# Designing a minibinder for a Chloroflexota GP-PDE domain-containing protein

The target is a GP-PDE domain-containing protein from Chloroflexota.

Target sequence: MTVNRILHRAGNATPGSLASLVVLAGHLAVDAIEADVWVHGDDLLAHHERPLGPLPLLLGWGGFQRRSSVLSLHAILEARAGHADVVVDLRSWFGDPAPELARALADEATRSRVCVTCEDWSIADRVRAWLPGIRIGYSIRTEAQLRAYLVQRDAGVLSETAVAIRHTLLHTPDEIALLRERARRVNAWTVDDVDRAMQLVSWGVDEITSNHVTVLNAL

Starting binder sequence: MTLEEFFKENPAVKKAFGADEKEQEKYEKLEGEEGFTFADYLLNEGDDEDEDKKEDFKKKYKNLSKEEREEKVIEIMKKVAKAIKEDKYEELLK

Computed backbone of the complex, before any changes:
């Protein structure tokens, strides 16, 4: 049984933890590292913390930090080991991410190692238009989004896209089967319990995103 | 003072947090826990993508009403307002 194992927010690192990122990206249980990527002018930066507009600051759980303290997507792509792909969870606030992603992923060898996910499906579609053939995932967080996805995507027309769904929305194997009729891959996130991850895989989930290498290692 | 009233008086802070109608609509589409406010959302508090951070949020705020949490968010935003006015951010970076 082969499942794609994705390490959540591994790319949301600092220059001081870059060596740790390299080790994680080379880990045999990690098929891909994931990062939350934001557009800041001409830069693509990896962080979860909310940017504070014109200020050179980010605000998150741990308080304020300088925007200059985070990694660029470029640095993440260069630091990864030869095995791991990169999942870019696209968070766009200050501009259109599609032109900047097209520039960053112009090299086909690099682009082939990247999947872009986004909760704003119109942004995902723009990225797809700018980068034909790029692996795209549509993110689903809520029941309303799930219902909209099932209505918007016709059963029996298998897309070359993925769907990335919050695992708490999945109660039966039938729900995963409905998603698989519409998407090439089903990704469940963020699954931090081994038994839950195994259950989802047994139901037909193709990808598991977890905060913990130990969960991924059990699959 | 409500967050709406605060933003009316402090438009530079509203802009810094990206708290426009589009962002409000994103918040409204979330199916968060009962009592999860826009102020909570703007601080990235209570985001349930990460169970550990969700638990830390609950511990930090478990005894506070919606109004009390909004007041604490506004206090943080007042610090941002001061930093913008003074063009000086070091105190925020403790």
């Amino acid at each position: 049984m082969t499942v794609n194992r994705i390490l959540h927010r591994a790319g949301n690192a600092t220059p001081g933890s870059l060596a740790s990122l390299v080790v994680l990206a080379g880990h045999l249980a990690v098929d891909a590292i994931e990062a939350d990527v934001w557009v800041h002018g001409d830069d693509l930066l990896a962080h979860h913390e909310r940017p504070l507009g014109p200020l050179p600051l980010l605000l998150g759980w741990g308080g304020f930090q300088r925007r200059s303290s985070v990694l660029s997507l470029h640095a993440i792509l260069e630091a990864r080991a030869g095995h791991a792909d990169v999942v870019v969870d696209l968070r766009s606030w200050f501009g259109d991410p599609a032109p900047e992603l097209a520039r960053a992923l112009a090299d086909e060898a690099t682009r082939s190692r990247v999947c872009v996910t986004c909760e704003d499906w119109s942004i995902a579609d723009r990225v797809r238009a700018w980068l034909p053939g790029i692996r795209i995932g549509y993110s689903i967080r809520t029941e309303a989004q799930l219902r909209a996805y099932l209505v918007q995507r016709d059963a029996g027309v298998l897309s070359e896209t993925a769907v990335a769904i919050r695992h708490t929305l999945l109660h039966t194997p039938d729900e995963i089967a409905l998603l698989r009729e519409r998407a090439r891959r089903v990704n469940a996130w963020t699954v931090d319990d081994v038994d839950r991850a195994m259950q989802l895989v047994s139901w037909g989930v193709d990808e598991i995103t977890s905060n913990h290498v130990t969960v991924l290692n059990a699959l | 003072m409500t967050l709406e009233e605060f933003f009316k008086e402090n438009p530079a802070v509203k802009k810094a947090f990206g708290a426009d109608e589009k962002e409000q609509e994103k918040y409204e589409k979330l199916e968060g826990e009962e009592g999860f406010t826009f102020a909570d959302y703007l601080l990235n508090e209570g985001d349930d993508e990460d169970e550990d951070k969700k638990e830390d949020f609950k511990k930090k705020y478990k005894n506070l009403s919606k109004e009390e949490r909004e007041e604490k968010v506004i206090e943080i935003m007042k610090k941002v307002a001061k930093a913008i006015k003074e063009d000086k951010y070091e105190e925020l970076l403790k």

All structures and binding effects here are computed rather than measured, and may be mistaken.

## Around the target's Trp61, Arg141 and Phe64

What does E55Y do in a binder loop, where Glu55 has no lasting contact with the target? Predicted binding is about the same, and the starting design remains the current lead. The new tyrosine rests against the target's Trp61, but this aromatic contact brings no clear benefit here.

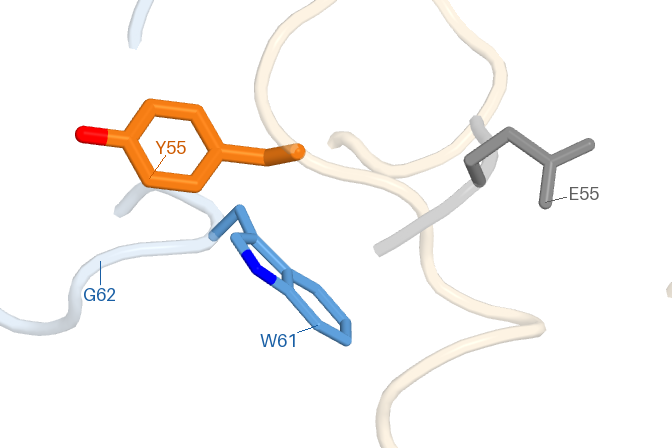
E55Y near the target's Trp61 and Gly62, with the old binder overlaid on the new pose; close-ups show the old side chain in gray, the new one in orange and target residues in blue. The close-ups each come from a single predicted structure, whose polar contacts are dashed; the text counts only contacts that most of the models share.

How does L30N fare, given that the binder's helical Leu30 only grazes the target's Arg141 and Thr142? The modelled interaction is essentially unchanged, and the substitution is not kept. Asn30 finds no steady partner, and the leucine probably had little to give up.

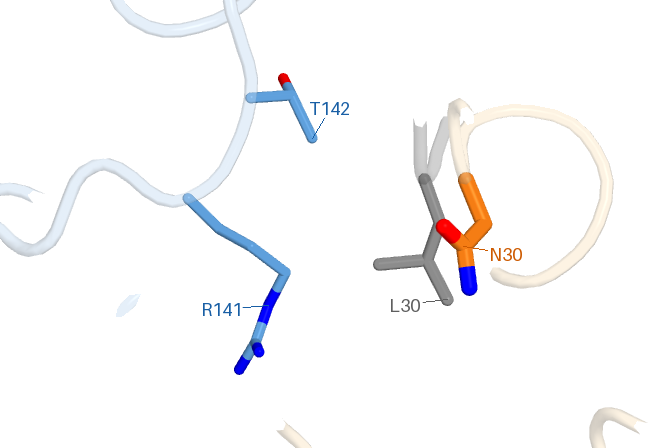
L30N beside the target's Arg141 and Thr142.

What happens when F57M and L92P replace two helical binder residues, Phe57 against the target's Trp61 and Leu92 against its Phe64? The result is a large predicted loss, and both are dropped. The binder cannot be placed reliably, so its new contacts are unknown. Methionine removes an aromatic ring and proline tends to disrupt helices, so either could be responsible.

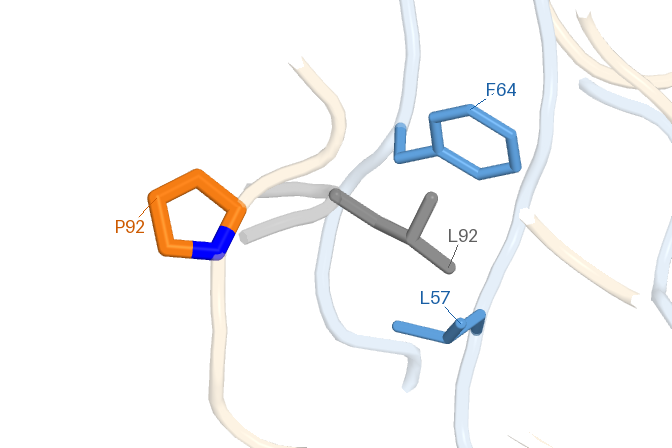
L92P near the target's Leu57 and Phe64, with the variant overlaid on the earlier pose.

Does E45Q matter at the binder's Glu45, a loop residue that brushes the target's Trp61? The variant is level by the score, so the current lead stays. Gln45 touches Trp61 just as lightly, suggesting that the charge contributes little in this pose.

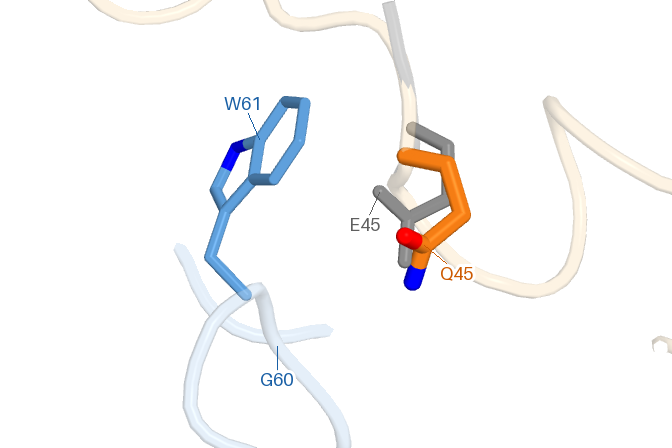
E45Q near the target's Gly60 and Trp61.

## The charged patch and the hydrophobic face

What comes of pairing E49K with D56E, both in binder helices? Glu49 forms salt bridges with the target's Arg9 and Arg141, lies near Asp89, leans on Trp189 and has a backbone hydrogen bond to Thr190; the binder's Asp56 skims the target's Trp61.

Predicted binding hardly moves, and neither substitution is retained. Lys49 pairs with the target's Asp89 and still meets Trp189, while Glu56 has no regular contact. The new salt bridge and relief of repulsion may offset the bonds given up.

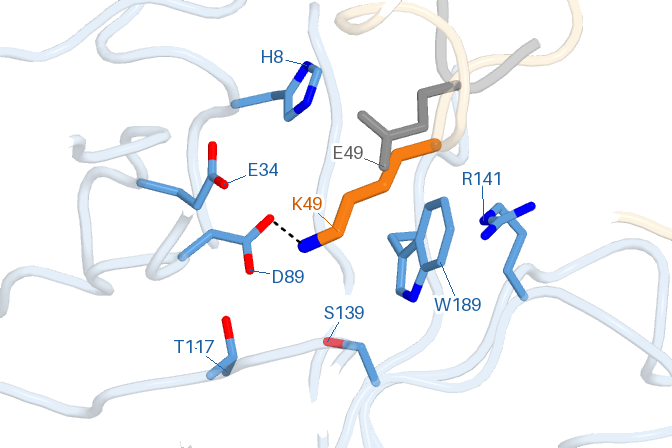
E49K among target residues including Asp89, Arg141 and Trp189.

What is the effect of L92M, where the binder's Leu92 sits against the target's Phe64? There is no clear predicted gain or loss, and leucine stays. Met92 reaches the target's Leu57 as well as Phe64. A flexible hydrophobic chain of similar size appears to be an even exchange.

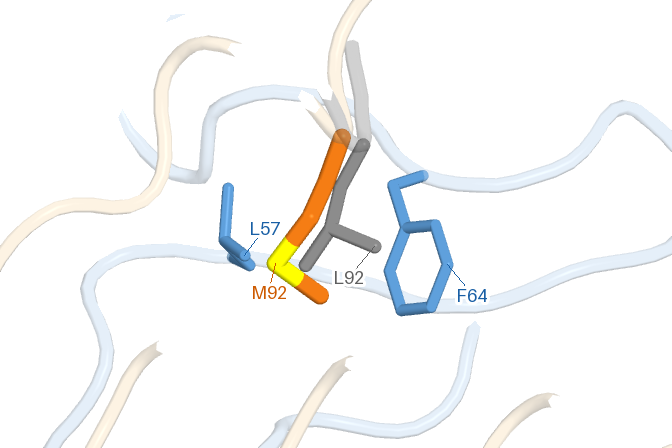
L92M beside the target's Leu57 and Phe64.

How does the binder respond to L42D with D52H, both in its helices? Leu42 has a backbone hydrogen bond to the target's Arg50, and the binder's Asp52 lightly touches the target's His212.

The modelled interaction gets much weaker, and the pair is discarded. Neither new residue holds a contact, the pose shifts, and the binder's Glu23 loses its salt bridge to the target's Arg50. Putting a charge in place of leucine may unsettle the helix's packing, but this round cannot separate the two substitutions.

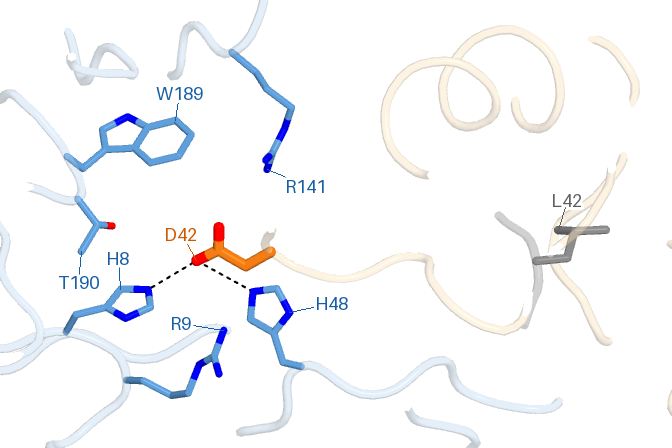
L42D with target residues including Arg9, His48 and Arg141, the old binder overlaid on the new pose.

What about F36Y together with D50E? The binder's Phe36, in a loop, has no steady target contact, and its helical Asp50 grazes the target's Arg9 and Asn211.

This pair is superior by the score and becomes the current lead. Neither Tyr36 nor Glu50 contacts the target consistently in this round. Elsewhere, the binder's Leu43 and Lys58 settle against the target's Trp61 and its Leu30 against the target's Thr142, while its Glu49 loses contacts. The benefit may be indirect, and neither substitution can be credited alone.

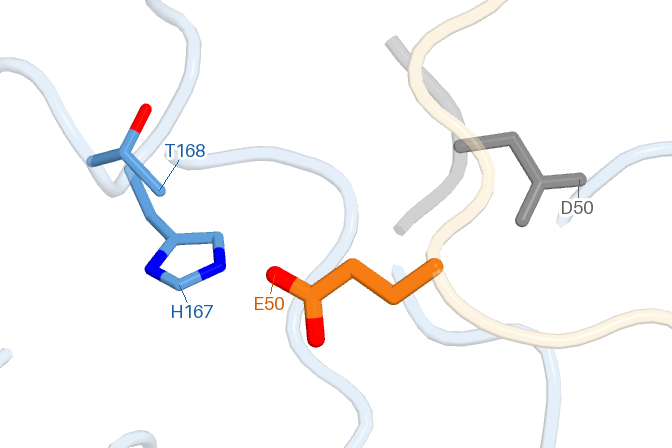
D50E with the target's His167 and Thr168, the old binder overlaid on the new pose.

## Phe64 and the Trp61 loop

What does the larger side chain of L92W do where the binder's Leu92 meets the target's Phe64? Predicted binding is far weaker, so leucine is kept. Trp92 still touches Phe64, but the binder's Ile76 no longer does, and its Glu45 loses a salt bridge to the target's Arg91, despite new contacts elsewhere. Since methionine was tolerated earlier, the bulky, rigid ring probably crowds this site.

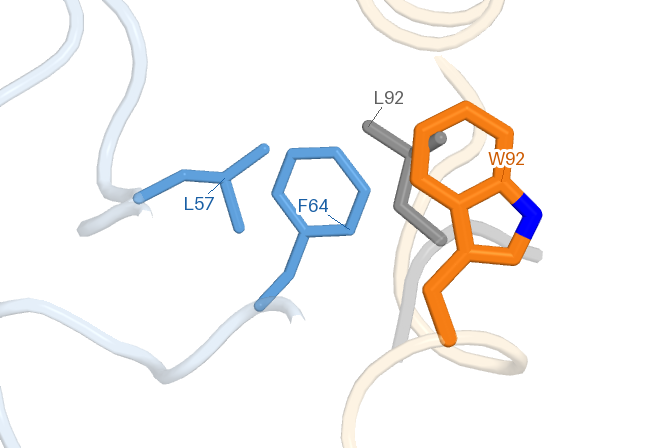
L92W beside the target's Leu57 and Phe64.

How does E55Y behave in the current lead, where the binder's Glu55 still lacks a steady partner? This time there is a predicted gain, and Tyr55 joins Tyr36 and Glu50 in the current lead.

The tyrosine lies against the target's Trp61 and Gly62, a surface suited to a flat ring. The binder's Asp48 also gains a salt bridge to the target's Arg9, and its Asn44 a hydrogen bond to the target's His48 backbone, though some other contacts go. The same substitution was neutral in the first round, so its value seems to depend on the surrounding design.

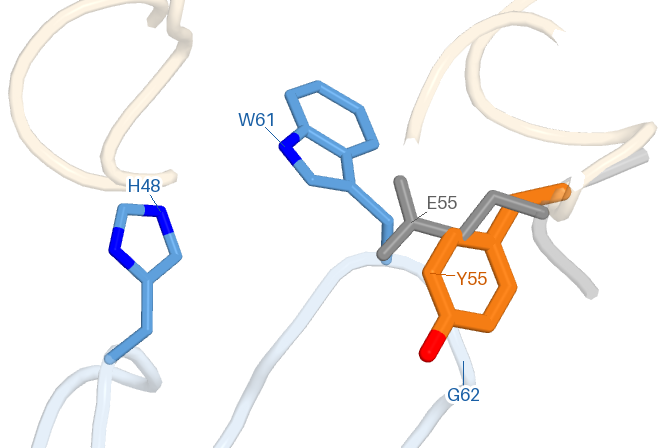
E55Y near the target's His48, Trp61 and Gly62.

## The arginines and their neighbours

What follows from combining D47Y and I76Y? The binder's loop residue Asp47 forms a salt bridge with the target's Arg166, and its helical Ile76 nestles against the target's Leu59 and Phe64.

The variant is markedly inferior by the score and is set aside. Tyr47 only brushes the target's Arg91, Tyr76 keeps isoleucine's partners, and the pose shifts. The lost salt bridge, the added bulk at position 76 or both could be the cause.

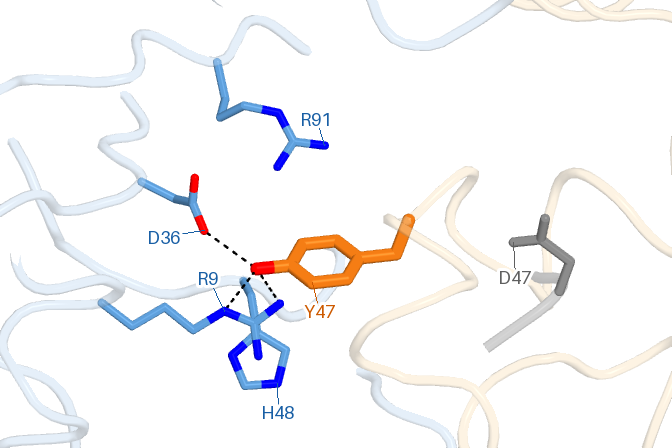
D47Y near the target's Arg9, Asp36, His48 and Arg91, with the old binder overlaid on the new pose.

Where do L30N and Y55E leave the design? The binder's Leu30 now rests on the target's Arg141 and has a backbone hydrogen bond to Thr142, while its Tyr55 covers the target's Trp61 and Gly62.

The modelled interaction gets weaker, and the current lead stands. Asn30 hydrogen-bonds to the target's Gln145 instead, Glu55 has no lasting contact, and the binder's Asp48 parts from the target's Arg9. Undoing the tyrosine's gain may be explanation enough, although Asn30 could contribute.

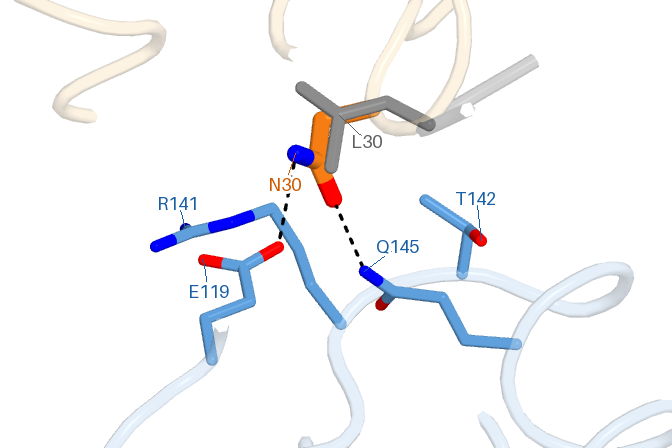
L30N near the target's Glu119, Arg141, Thr142 and Gln145.

What does E51L change, at a binder helix position whose glutamate pairs with the target's Arg9? A large predicted loss follows, and glutamate is retained. Leu51 packs against the target's Arg9 and His48, but it cannot balance arginine's charge. Nonpolar contact appears to be a poor replacement for this salt bridge.

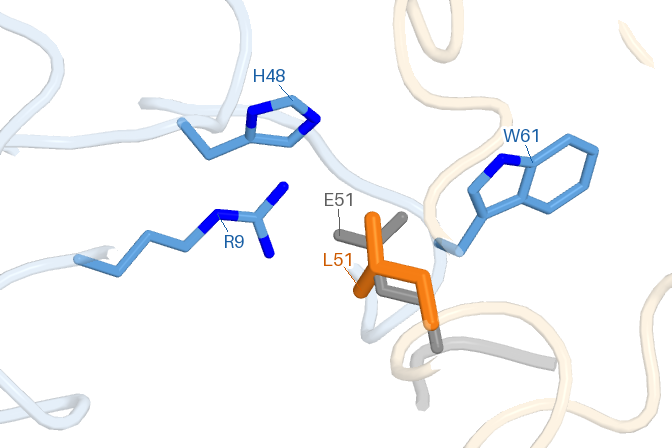
E51L beside the target's Arg9, His48 and Trp61.

How does F17H play out? The binder's helical Phe17 lies against the target's Leu52 and Leu59 and has a backbone hydrogen bond to Arg50.

Predicted binding is much weaker, so phenylalanine stays. His17 touches all three target residues, but its backbone bond goes to Trp93 instead. The binder's Lys26 and Glu50 also lose hydrogen bonds to the target's Ser92 and His212. A smaller, polar ring probably suits the two leucines less well.

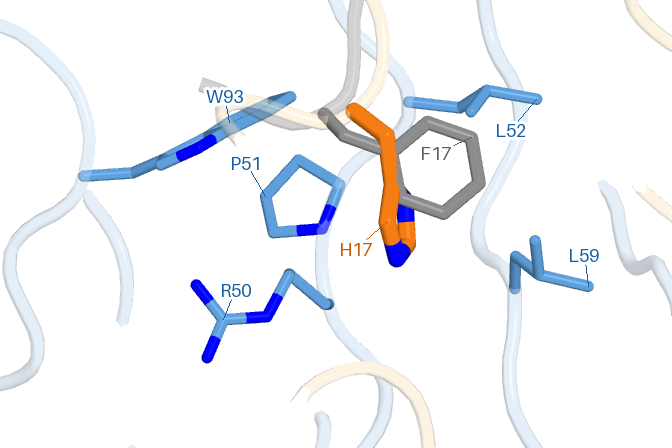
F17H among the target's Arg50, Pro51, Leu52, Leu59 and Trp93.

What results from D48A, given that the binder's loop residue Asp48 pairs with the target's Arg9 but also sits near the like-charged Asp192? The variant is far inferior by the score and is not adopted. Ala48 merely grazes the target's Arg166, the pose shifts, and the binder's Glu50 loses its hydrogen bond to the target's His212. The salt bridge seems to outweigh any repulsion and may help position the loop.

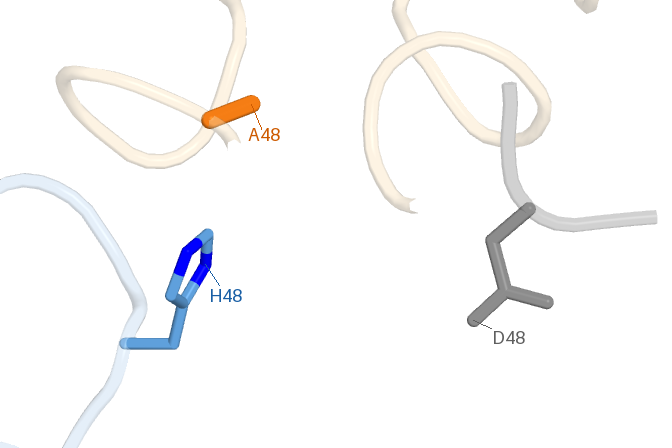
D48A near the target's His48, with the old binder overlaid on the new pose.

What do A16I and D47E do together? The binder's helical Ala16 makes a backbone-to-backbone hydrogen bond with the target's Gly53, and its Asp47 pairs with the target's Arg166.

The modelled interaction stays about as strong, and neither is carried forward. Both bonds survive. The binder's Ile16 adds packing on the target's Leu52 and Leu55, but its Ile84 loses touch with Leu55, so one hydrophobic contact may simply replace another.

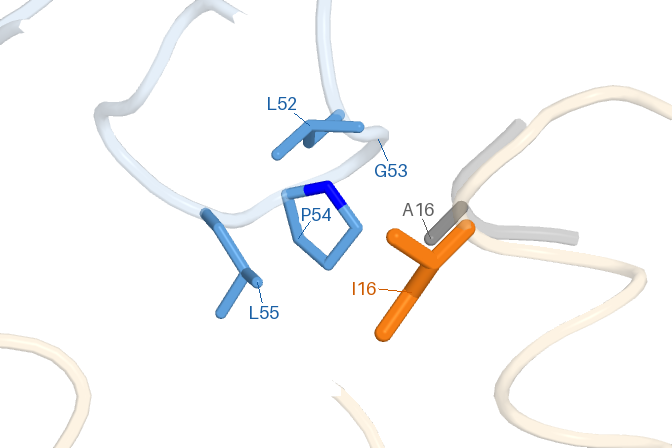
A16I near the target's Leu52, Gly53, Pro54 and Leu55.

## What this target wants from a binder

The best design carries F36Y, D50E and E55Y. Its predicted binding is far stronger than the starting design's, and its interface is modelled with confidence.

Final binder sequence: MTLEEFFKENPAVKKAFGADEKEQEKYEKLEGEEGYTFADYLLNEGDDEEEDKKYDFKKKYKNLSKEEREEKVIEIMKKVAKAIKEDKYEELLK

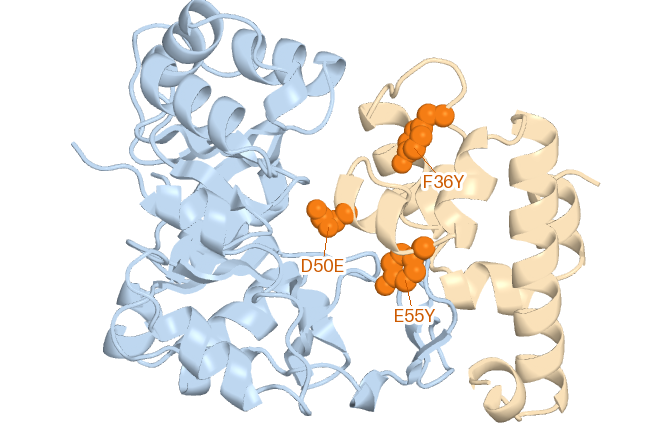
The whole final complex, with the target in pale blue, the binder in pale orange and side chains that differ from the start as orange spheres.

The predictions favor hydrophobic cover for the target's Leu52, Leu55, Leu57, Leu59 and Phe64. The binder supplies it through Phe17, Leu43, Ile76, Val80, Ile84, Tyr89, Leu92 and Leu93, though only some of these were varied. Position 17 prefers phenylalanine to histidine, and position 92 accepts leucine or methionine. Around the target's Trp61, the model favors the binder's Tyr55, at least once Tyr36 and Glu50 are present, with its Phe57 and Tyr61 alongside.

The predictions also favor acidic side chains facing the target's arginines. The clearest cases are the binder's Asp48 and Glu51 at the target's Arg9. Binder position 47 reaches the target's Arg166 with either aspartate or glutamate, and the binder's Glu23 pairs with the target's Arg50.

The computed results argue against removing the charge at binder position 48 or 51, putting a polar ring at 17, or placing tryptophan at 92. Proline at 92, aspartate at 42 and tyrosine at 47 or 76 also deserve caution, although each was tried only alongside another substitution.